The target is a bacterial DUF2267 domain-containing protein, and the sequence used here may represent a single domain of it.

Target sequence: MQQDQFIKQVQNRAHLPSRGDAEVATRAVLETLAERLAGNEAFQAAAQLPKGLAAYLQHEYAGTATKYTLDEFFQMVSQREGVELPQAVDHTRVVIEVLGEAISQGEINDIKVQLPPEFDAIFAGSQGEMKVKA

The site centers on the target segment from N109 to P117, where a helix runs into a short loop, and extends to a separate loop around K67. An 84-residue minibinder meets this surface mainly through its helices 2 and 4.

Starting binder: MSAEELLARMREAGERGDLLAFAQAAWYLQDALVEEGDLELLERAYREYKRLVREKFPGKPFLLKVHSKEYEQVRRRIEERRAQ

Backbone model:
Amino acid sequence: MQQDQFIKQVQNRAHLPSRGDAEVATRAVLETLAERLAGNEAFQAAAQLPKGLAAYLQHEYAGTATKYTLDEFFQMVSQREGVELPQAVDHTRVVIEVLGEAISQGEINDIKVQLPPEFDAIFAGSQGEMKVKA
Amino acid sequence: MSAEELLARMREAGERGDLLAFAQAAWYLQDALVEEGDLELLERAYREYKRLVREKFPGKPFLLKVHSKEYEQVRRRIEERRAQ
């Protein structure tokens, strides 16, 4: 997936008024995710992305495995993006959904295993895939 | 679910090579270990985790790095609860 396509998908799915807003949201989410991951995993995900997006996963604090709870994760996205918490939650789910379409399932699984189960909520597809109506 | 039951789940998932089930059980096991305050079980669980990663997931060495950091945090949380 090319960078312009990625950003357009984020803009459309999050109903953002500009490409610039979508870029800021994407950066906030990917930088925060990269800090939560341990070791080289953020860099391996970055290798499957266009260079502009890869840079967000390779930022200064990437791979430090900073112990964000899910709520602290959302708070950090909110602060980095400059939006209210409900928007940060929505933008996180959208960016992670688009990320899951841009990188391999093996890489998404490697990211998932590094996160506590409460983080399953940011992988929107897992809820939809796991839901079966009686 | 008890820490012993979660350890058994983690072991079973790891023996069958189920990465996501293995990791999920390992995460829930950490919470249960903090709640029960069992440092001997923590040491045993961590030893079993490392064995399974090496034997069943040799292409994923990052799993050892993730858990060594988590082990130290869980141990600290148990020790803090005991000091109160």
């Amino acid at each position: 997936m090319q960078q312009d396509q990625f950003i357009k998908q984020v803009q459309n799915r999050a109903h953002l008024p500009s490409r610039g807003d979508a870029e800021v949201a994407t950066r906030a989410v990917l930088e925060t995710l990269a800090e939560r991951l341990a070791g080289n995993e953020a860099f391996q995900a970055a290798a499957q992305l266009p260079k502009g997006l890869a840079a967000y996963l390779q930022h200064e604090y990437a791979g430090t495995a900073t112990k964000y709870t899910l709520d602290e994760f959302f708070q950090m996205v909110s602060q980095r993006e400059g939006v209210e918490l409900p928007q940060a939650v929505d933008h996180t789910r959208v960016v992670i959904e688009v990320l899951g379409e841009a990188i391999s399932q093996g890489e998404i699984n490697d990211i998932k295993v590094q996160l506590p189960p409460e983080f399953d909520a940011i992988f929107a597809g897992s809820q939809g895939e796991m839901k079966v109506k009686a | 679910m008890s820490a012993e039951e979660l350890l058994a789940r983690m072991r079973e998932a790891g023996e069958r090579g189920d990465l996501l089930a293995f990791a999920q059980a390992a995460w829930y096991l950490q919470d249960a270990l903090v709640e029960e305050g069992d440092l001997e079980l923590l040491e045993r669980a961590y030893r079993e985790y490392k064995r399974l990663v090496r034997e069943k997931f040799p292409g994923k060495p990052f799993l050892l790095k993730v858990h060594s950091k988590e082990y130290e945090q869980v141990r600290r949380r148990i020790e803090e609860r005991r000091a109160q």

All structures and binding effects are computational predictions, with no experimental measurements behind them. Each trial mutates the best binder so far, called the template, and is compared with it.

## Trial 1: Y28F/K60R

Binder Y28, in helix 2, rests on target P117, while the binder's loop residue K60 forms a salt bridge with target D110. Predicted binding is greatly reduced by Y28F/K60R, and the template stands. The variant cannot be placed reliably on the target, so its contacts do not reveal which of these conservative mutations is responsible.

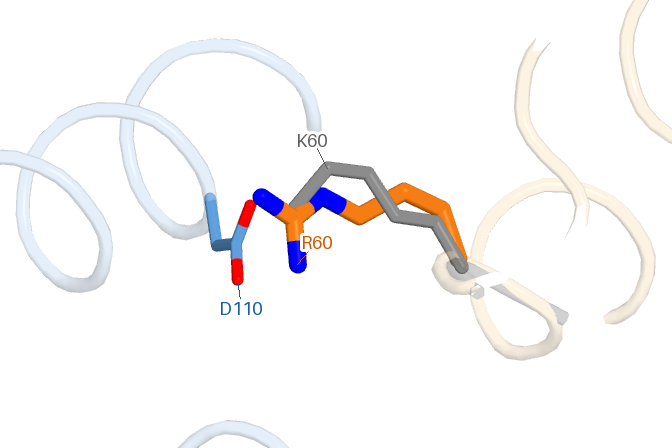
K60R near target D110, with the variant overlaid on the earlier pose, the old side chain gray, the new one orange and the target residue blue. In every panel, a dashed line is a polar contact in that particular model; the text follows the consensus of the predictions, so the two can differ.

## Trial 2: K69S

In binder helix 4, K69 hydrogen-bonds to the backbone of target T64 and A65 and lies against A65. K69S is expected to enhance affinity and enters the template. The serine only grazes target K67, and binder Q73 loses its hydrogen bond to that lysine. These contacts do not explain the gain, although removing a positive charge near target K67 may relieve repulsion.

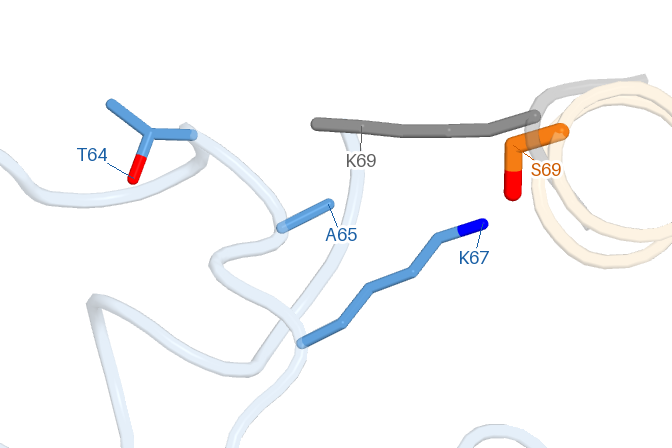
K69S beside target T64, A65 and K67.

## Trial 3: W27M/E70Q

Binder W27, in helix 2, hydrogen-bonds to the backbone of target V113 and L115 and covers Q114 through P117. In helix 4, binder E70 pairs with target K67. W27M/E70Q gives a large predicted loss and is discarded. No dependable bound arrangement emerges. Methionine lacks the indole ring and its NH donor, and glutamine lacks the negative charge, so either could contribute.

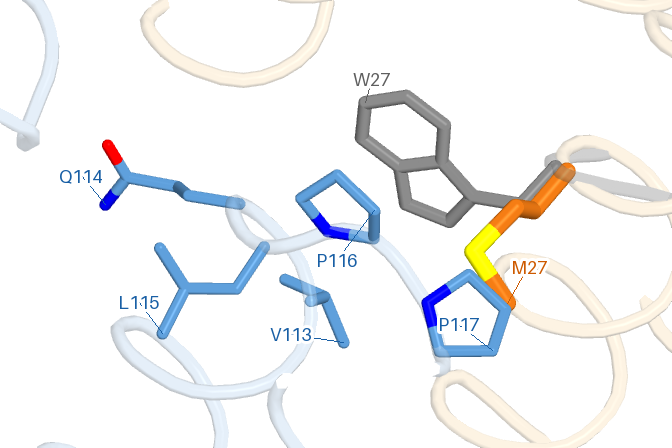
W27M overlaid on the earlier pose, with target V113 through P117.

## Trial 4: H67F/Q73D

Both positions lie in binder helix 4, where H67 has no consistent target contact and Q73 leans on target K67. The calculation favors H67F/Q73D, and both mutations are kept. Binder F67 also lacks a lasting contact, whereas D73 forms a salt bridge with target K67. Charge pairing is a plausible cause, though its effect is not separated from that of H67F.

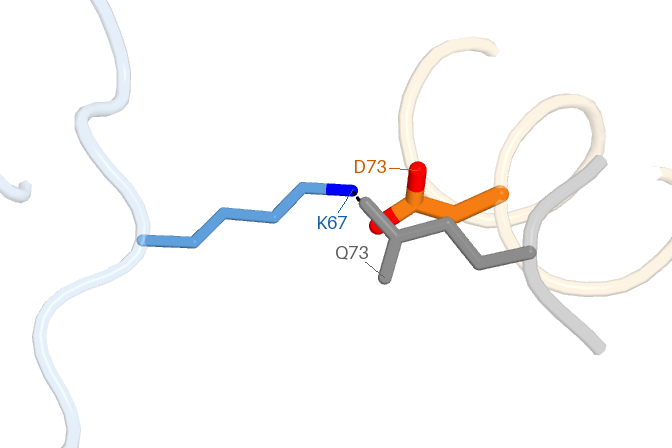
Q73D beside target K67.

## Trial 5: Y49F

Y49F removes a hydroxyl from a residue in binder helix 3 that makes no sustained contact with the target. Predicted binding is improved, and the mutation is carried forward. F49 does not engage the target either, so any explanation, such as better packing within the binder, is conjecture.

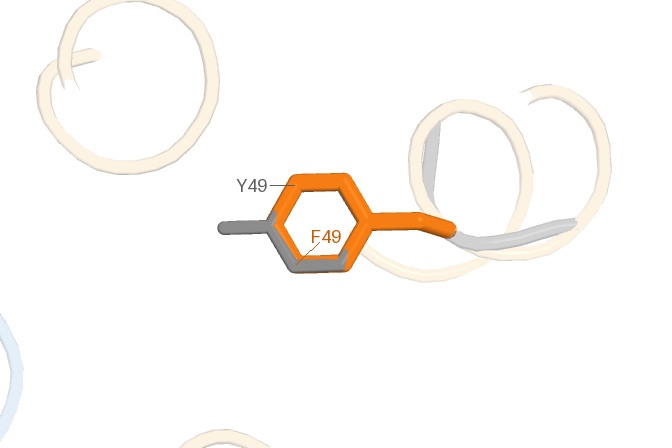
Y49F with the old binder overlaid on the new pose and no target residue near enough to draw.

## Trial 6: Q24R/F62N

Binder Q24, in helix 2, touches target M130, and binder F62, in helix 4, sits against target E41, D110, V113 and Q114. Q24R/F62N yields a predicted gain and becomes the template.

R24 lies against target P117 and forms a salt bridge with D120. N62 contacts target G39 and hydrogen-bonds to the N40 backbone and the N40 and E41 side chains. Binder K60 also gains packing against target D110. Both new residues appear to suit polar surroundings, arginine by complementing an acid and asparagine by offering both a donor and an acceptor, but their separate contributions are unknown.

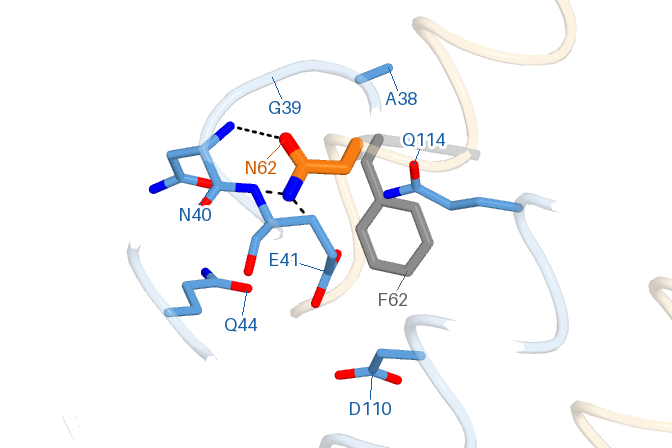
F62N among target A38 through E41, Q44, D110 and Q114.

## Trial 7: L19F/E70R

Binder L19, in helix 2, contacts target V113, and binder E70 makes its salt bridge with target K67. L19F/E70R is strongly disfavored by the calculation and is dropped. F19 touches target D110 and V113, while R70 brings a positive charge close to target K67. Binder S69 and D73 lose the hydrogen bond and salt bridge they make with that lysine in the template. Repulsion is a likely cause, although the bulkier F19 may share the blame.

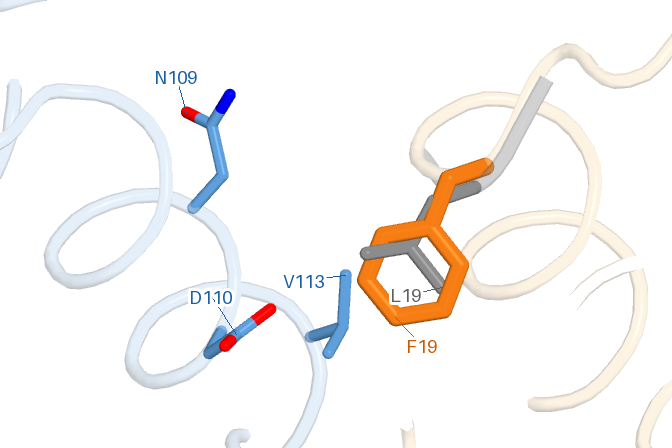
L19F near target N109, D110 and V113.

## Trial 8: N62H

N62H replaces the binder asparagine that touches target G39 and hydrogen-bonds to N40 and E41. The mutation is expected to reduce affinity sharply, so N62 stays. Histidine rests on target Q114 and retains none of those interactions. Since this mutation is made alone, it suggests that polarity is insufficient and that the geometry of the amide matters.

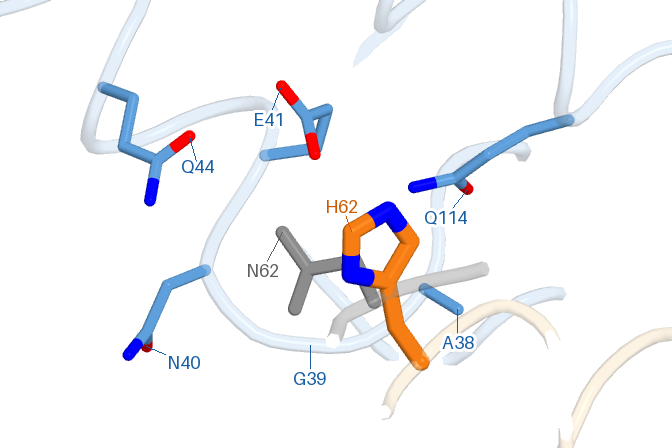
N62H with target A38 through E41, Q44 and Q114.

## Trial 9: Y28R/N62W

In the template, Y28 touches target P117 and N62 engages target G39 through E41. A large predicted loss follows from Y28R/N62W, which is not retained. R28 still meets target P117, but W62 lies against target D110, V113 and Q114 without the asparagine's hydrogen bonds. Binder K60 and L63 lose packing against target D110 and V113, respectively. The large ring may displace its neighbors, though an effect of R28 cannot be excluded.

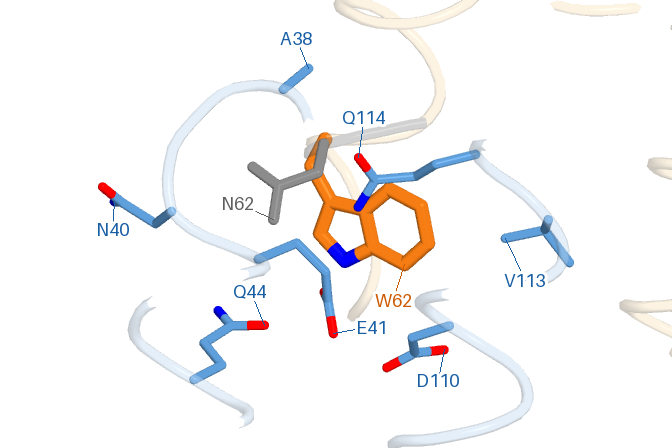
N62W amid target residues including N40, E41, D110, V113 and Q114.

## Trial 10: R24N/N62S

This pair shortens binder R24, which contacts target P117 and D120, and binder N62, which hydrogen-bonds to target N40 and E41. Predicted binding is reduced, leaving the template as it is. N24 holds no steady contact, and S62 only brushes target A38, G39, N40 and Q114. Both side chains are probably too short to reproduce the earlier polar interactions.

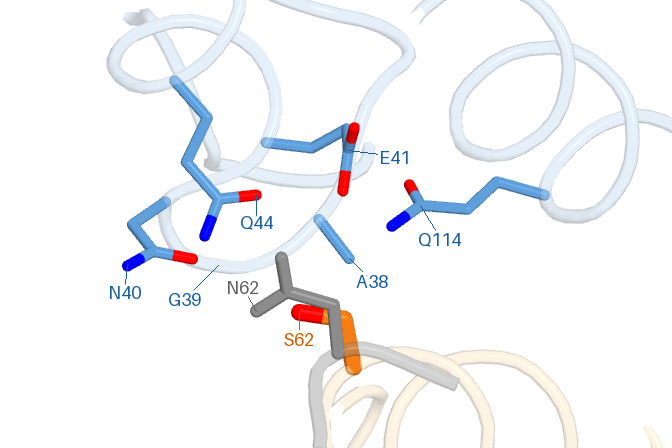
N62S near target A38 through E41, Q44 and Q114.

## Trial 11: W27Y/E70Q

Binder W27 spans target V113 through P117, and binder E70 pairs with target K67. W27Y/E70Q is expected to hurt binding substantially and is set aside. Y27 still covers target L115 through P117, but its backbone hydrogen bonding shifts from V113 and L115 to Q114. Q70 scarcely reaches target K67. Because both tryptophan replacements come with E70Q, the cost of changing the ring cannot be separated from that of losing the salt bridge.

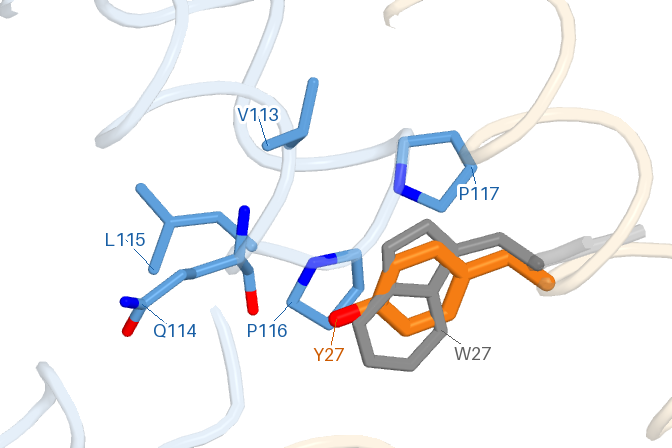
W27Y against target V113 through P117.

## Trial 12: Y28I/S69Y

Binder Y28 lies on target P117, and binder S69 hydrogen-bonds to target K67. With Y28I/S69Y, predicted binding is essentially unchanged, and the template is kept. I28 makes only marginal contact with target P117, Y69 settles against target A65, and binder N62 adds packing with target E41. Both positions may be tolerant, or opposing effects may cancel.

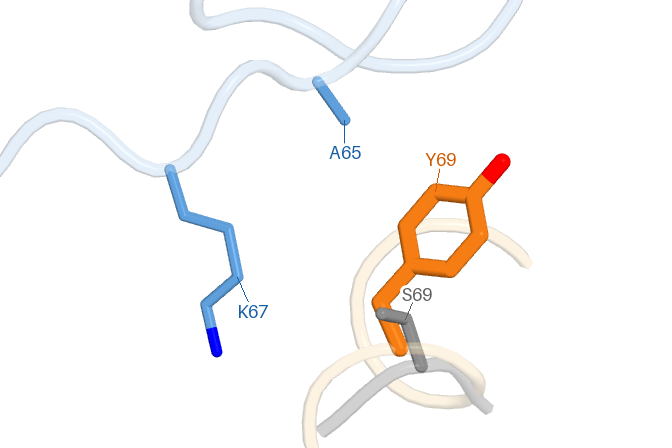
S69Y beside target A65 and K67.

## Trial 13: R24L/V66L

Binder R24 contacts target P117 and D120, while V66, in binder helix 4, touches target Q114. The calculation disfavors R24L/V66L, and neither mutation is adopted. L24 keeps the contact with target P117 but cannot form the salt bridge. L66 reaches target A38 as well as Q114, and binder K60 loses packing against target D110. The added nonpolar surface may fail to repay the lost charge pair, or L66 may itself fit poorly.

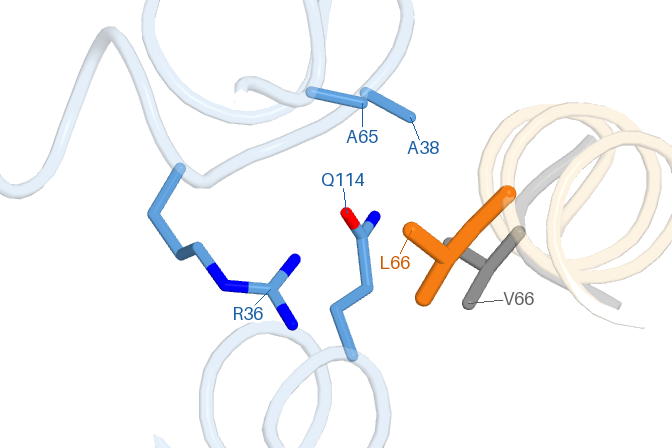
V66L with target R36, A38, A65 and Q114.

## Trial 14: L19W/R24S

These mutations enlarge binder L19, which rests on target V113, and shrink binder R24, the partner of target P117 and D120. The result is a large predicted loss, and the template stands. W19 still touches target V113, but S24 has no persistent contact, and binder N62 loses its packing with target G39. The missing salt bridge and crowding at position 19 are both plausible causes.

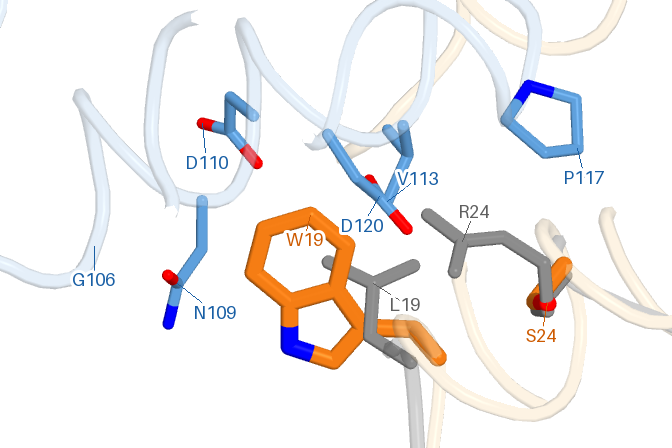
L19W/R24S with target G106, N109, D110, V113, P117 and D120.

## Trial 15: Y28M

Y28M exchanges the binder ring lying on target P117 for a flexible side chain. Predicted binding stays about the same, and Y28 is retained. M28 makes no regular target contact, which suggests that the tyrosine's contact contributes little. By inference, K60R and N62W are the likelier sources of the losses in trials 1 and 9.

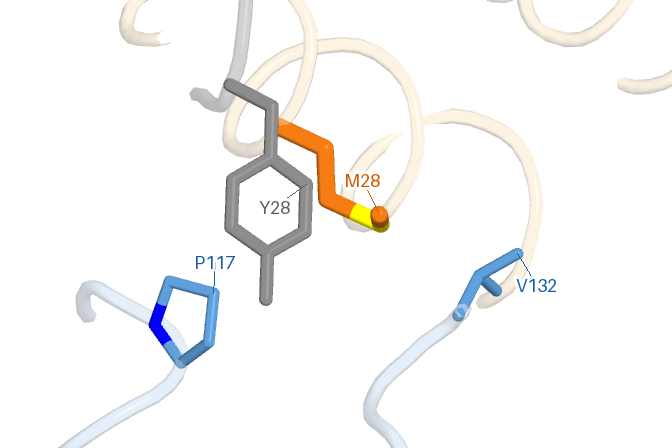
Y28M near target P117 and V132.

## Trial 16: Q30G/Y46L

Neither Q30, in binder helix 2, nor Y46, in helix 3, has a stable contact with the target. Q30G/Y46L is expected to help binding and joins the template. G30 and L46 likewise lack such contacts, so the interface offers no explanation. A subtle adjustment of the binder's helices is possible, but glycine usually destabilizes helices, and neither mutation is tested alone.

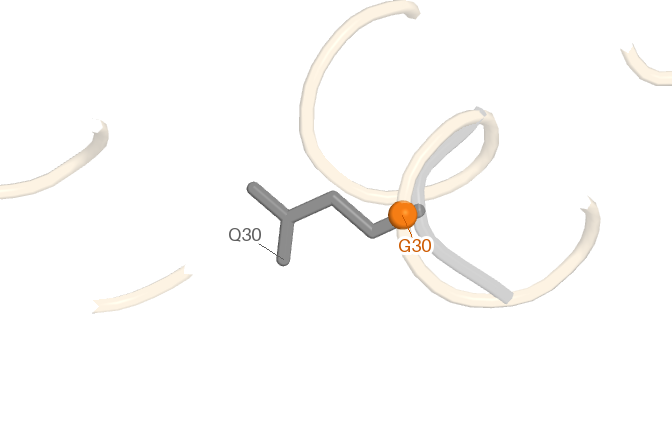
Q30G, with no target residue close enough to be shown.

## The resulting binder

The best design combines Q24R/Q30G/Y46L/Y49F/F62N/H67F/K69S/Q73D. Its predicted binding is greatly improved over the start, and its interface is modelled with confidence.

Final binder: MSAEELLARMREAGERGDLLAFARAAWYLGDALVEEGDLELLERALREFKRLVREKFPGKPNLLKVFSSEYEDVRRRIEERRAQ

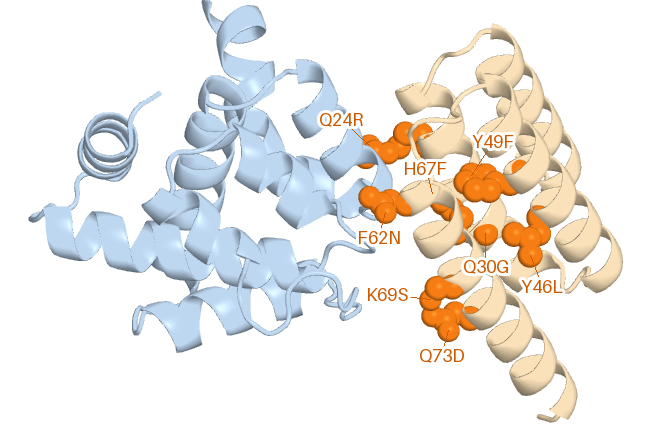
The whole final complex, with the target pale blue, the binder pale orange and side chains that differ from the start as orange spheres.

The predictions favor a nonpolar center flanked by well-matched polar groups. Binder L19, A23 and L63 gather around target V113, while L20 meets target N109 and V66 meets target Q114. Binder W27 covers target Q114 through P117 and hydrogen-bonds to the neighboring backbone.

Around this center, the favored binder places R24 against target D120, K60 against target D110, and the acidic D73 and neutral S69 by target K67. Binder E70 is worth keeping, although its salt bridge is not among the final contacts and it is never mutated alone. The clearest single preference at the interface is for asparagine at binder position 62, hydrogen-bonded to target N40 and E41. Binder position 28 appears permissive, and positions without direct contacts, such as 49, can still improve predicted binding.

The calculations argue against rings at binder position 62 and positive charge near target K67. On the less certain evidence of paired mutations, they also disfavor aromatic residues at binder position 19 and replacement of R24, W27 or K60.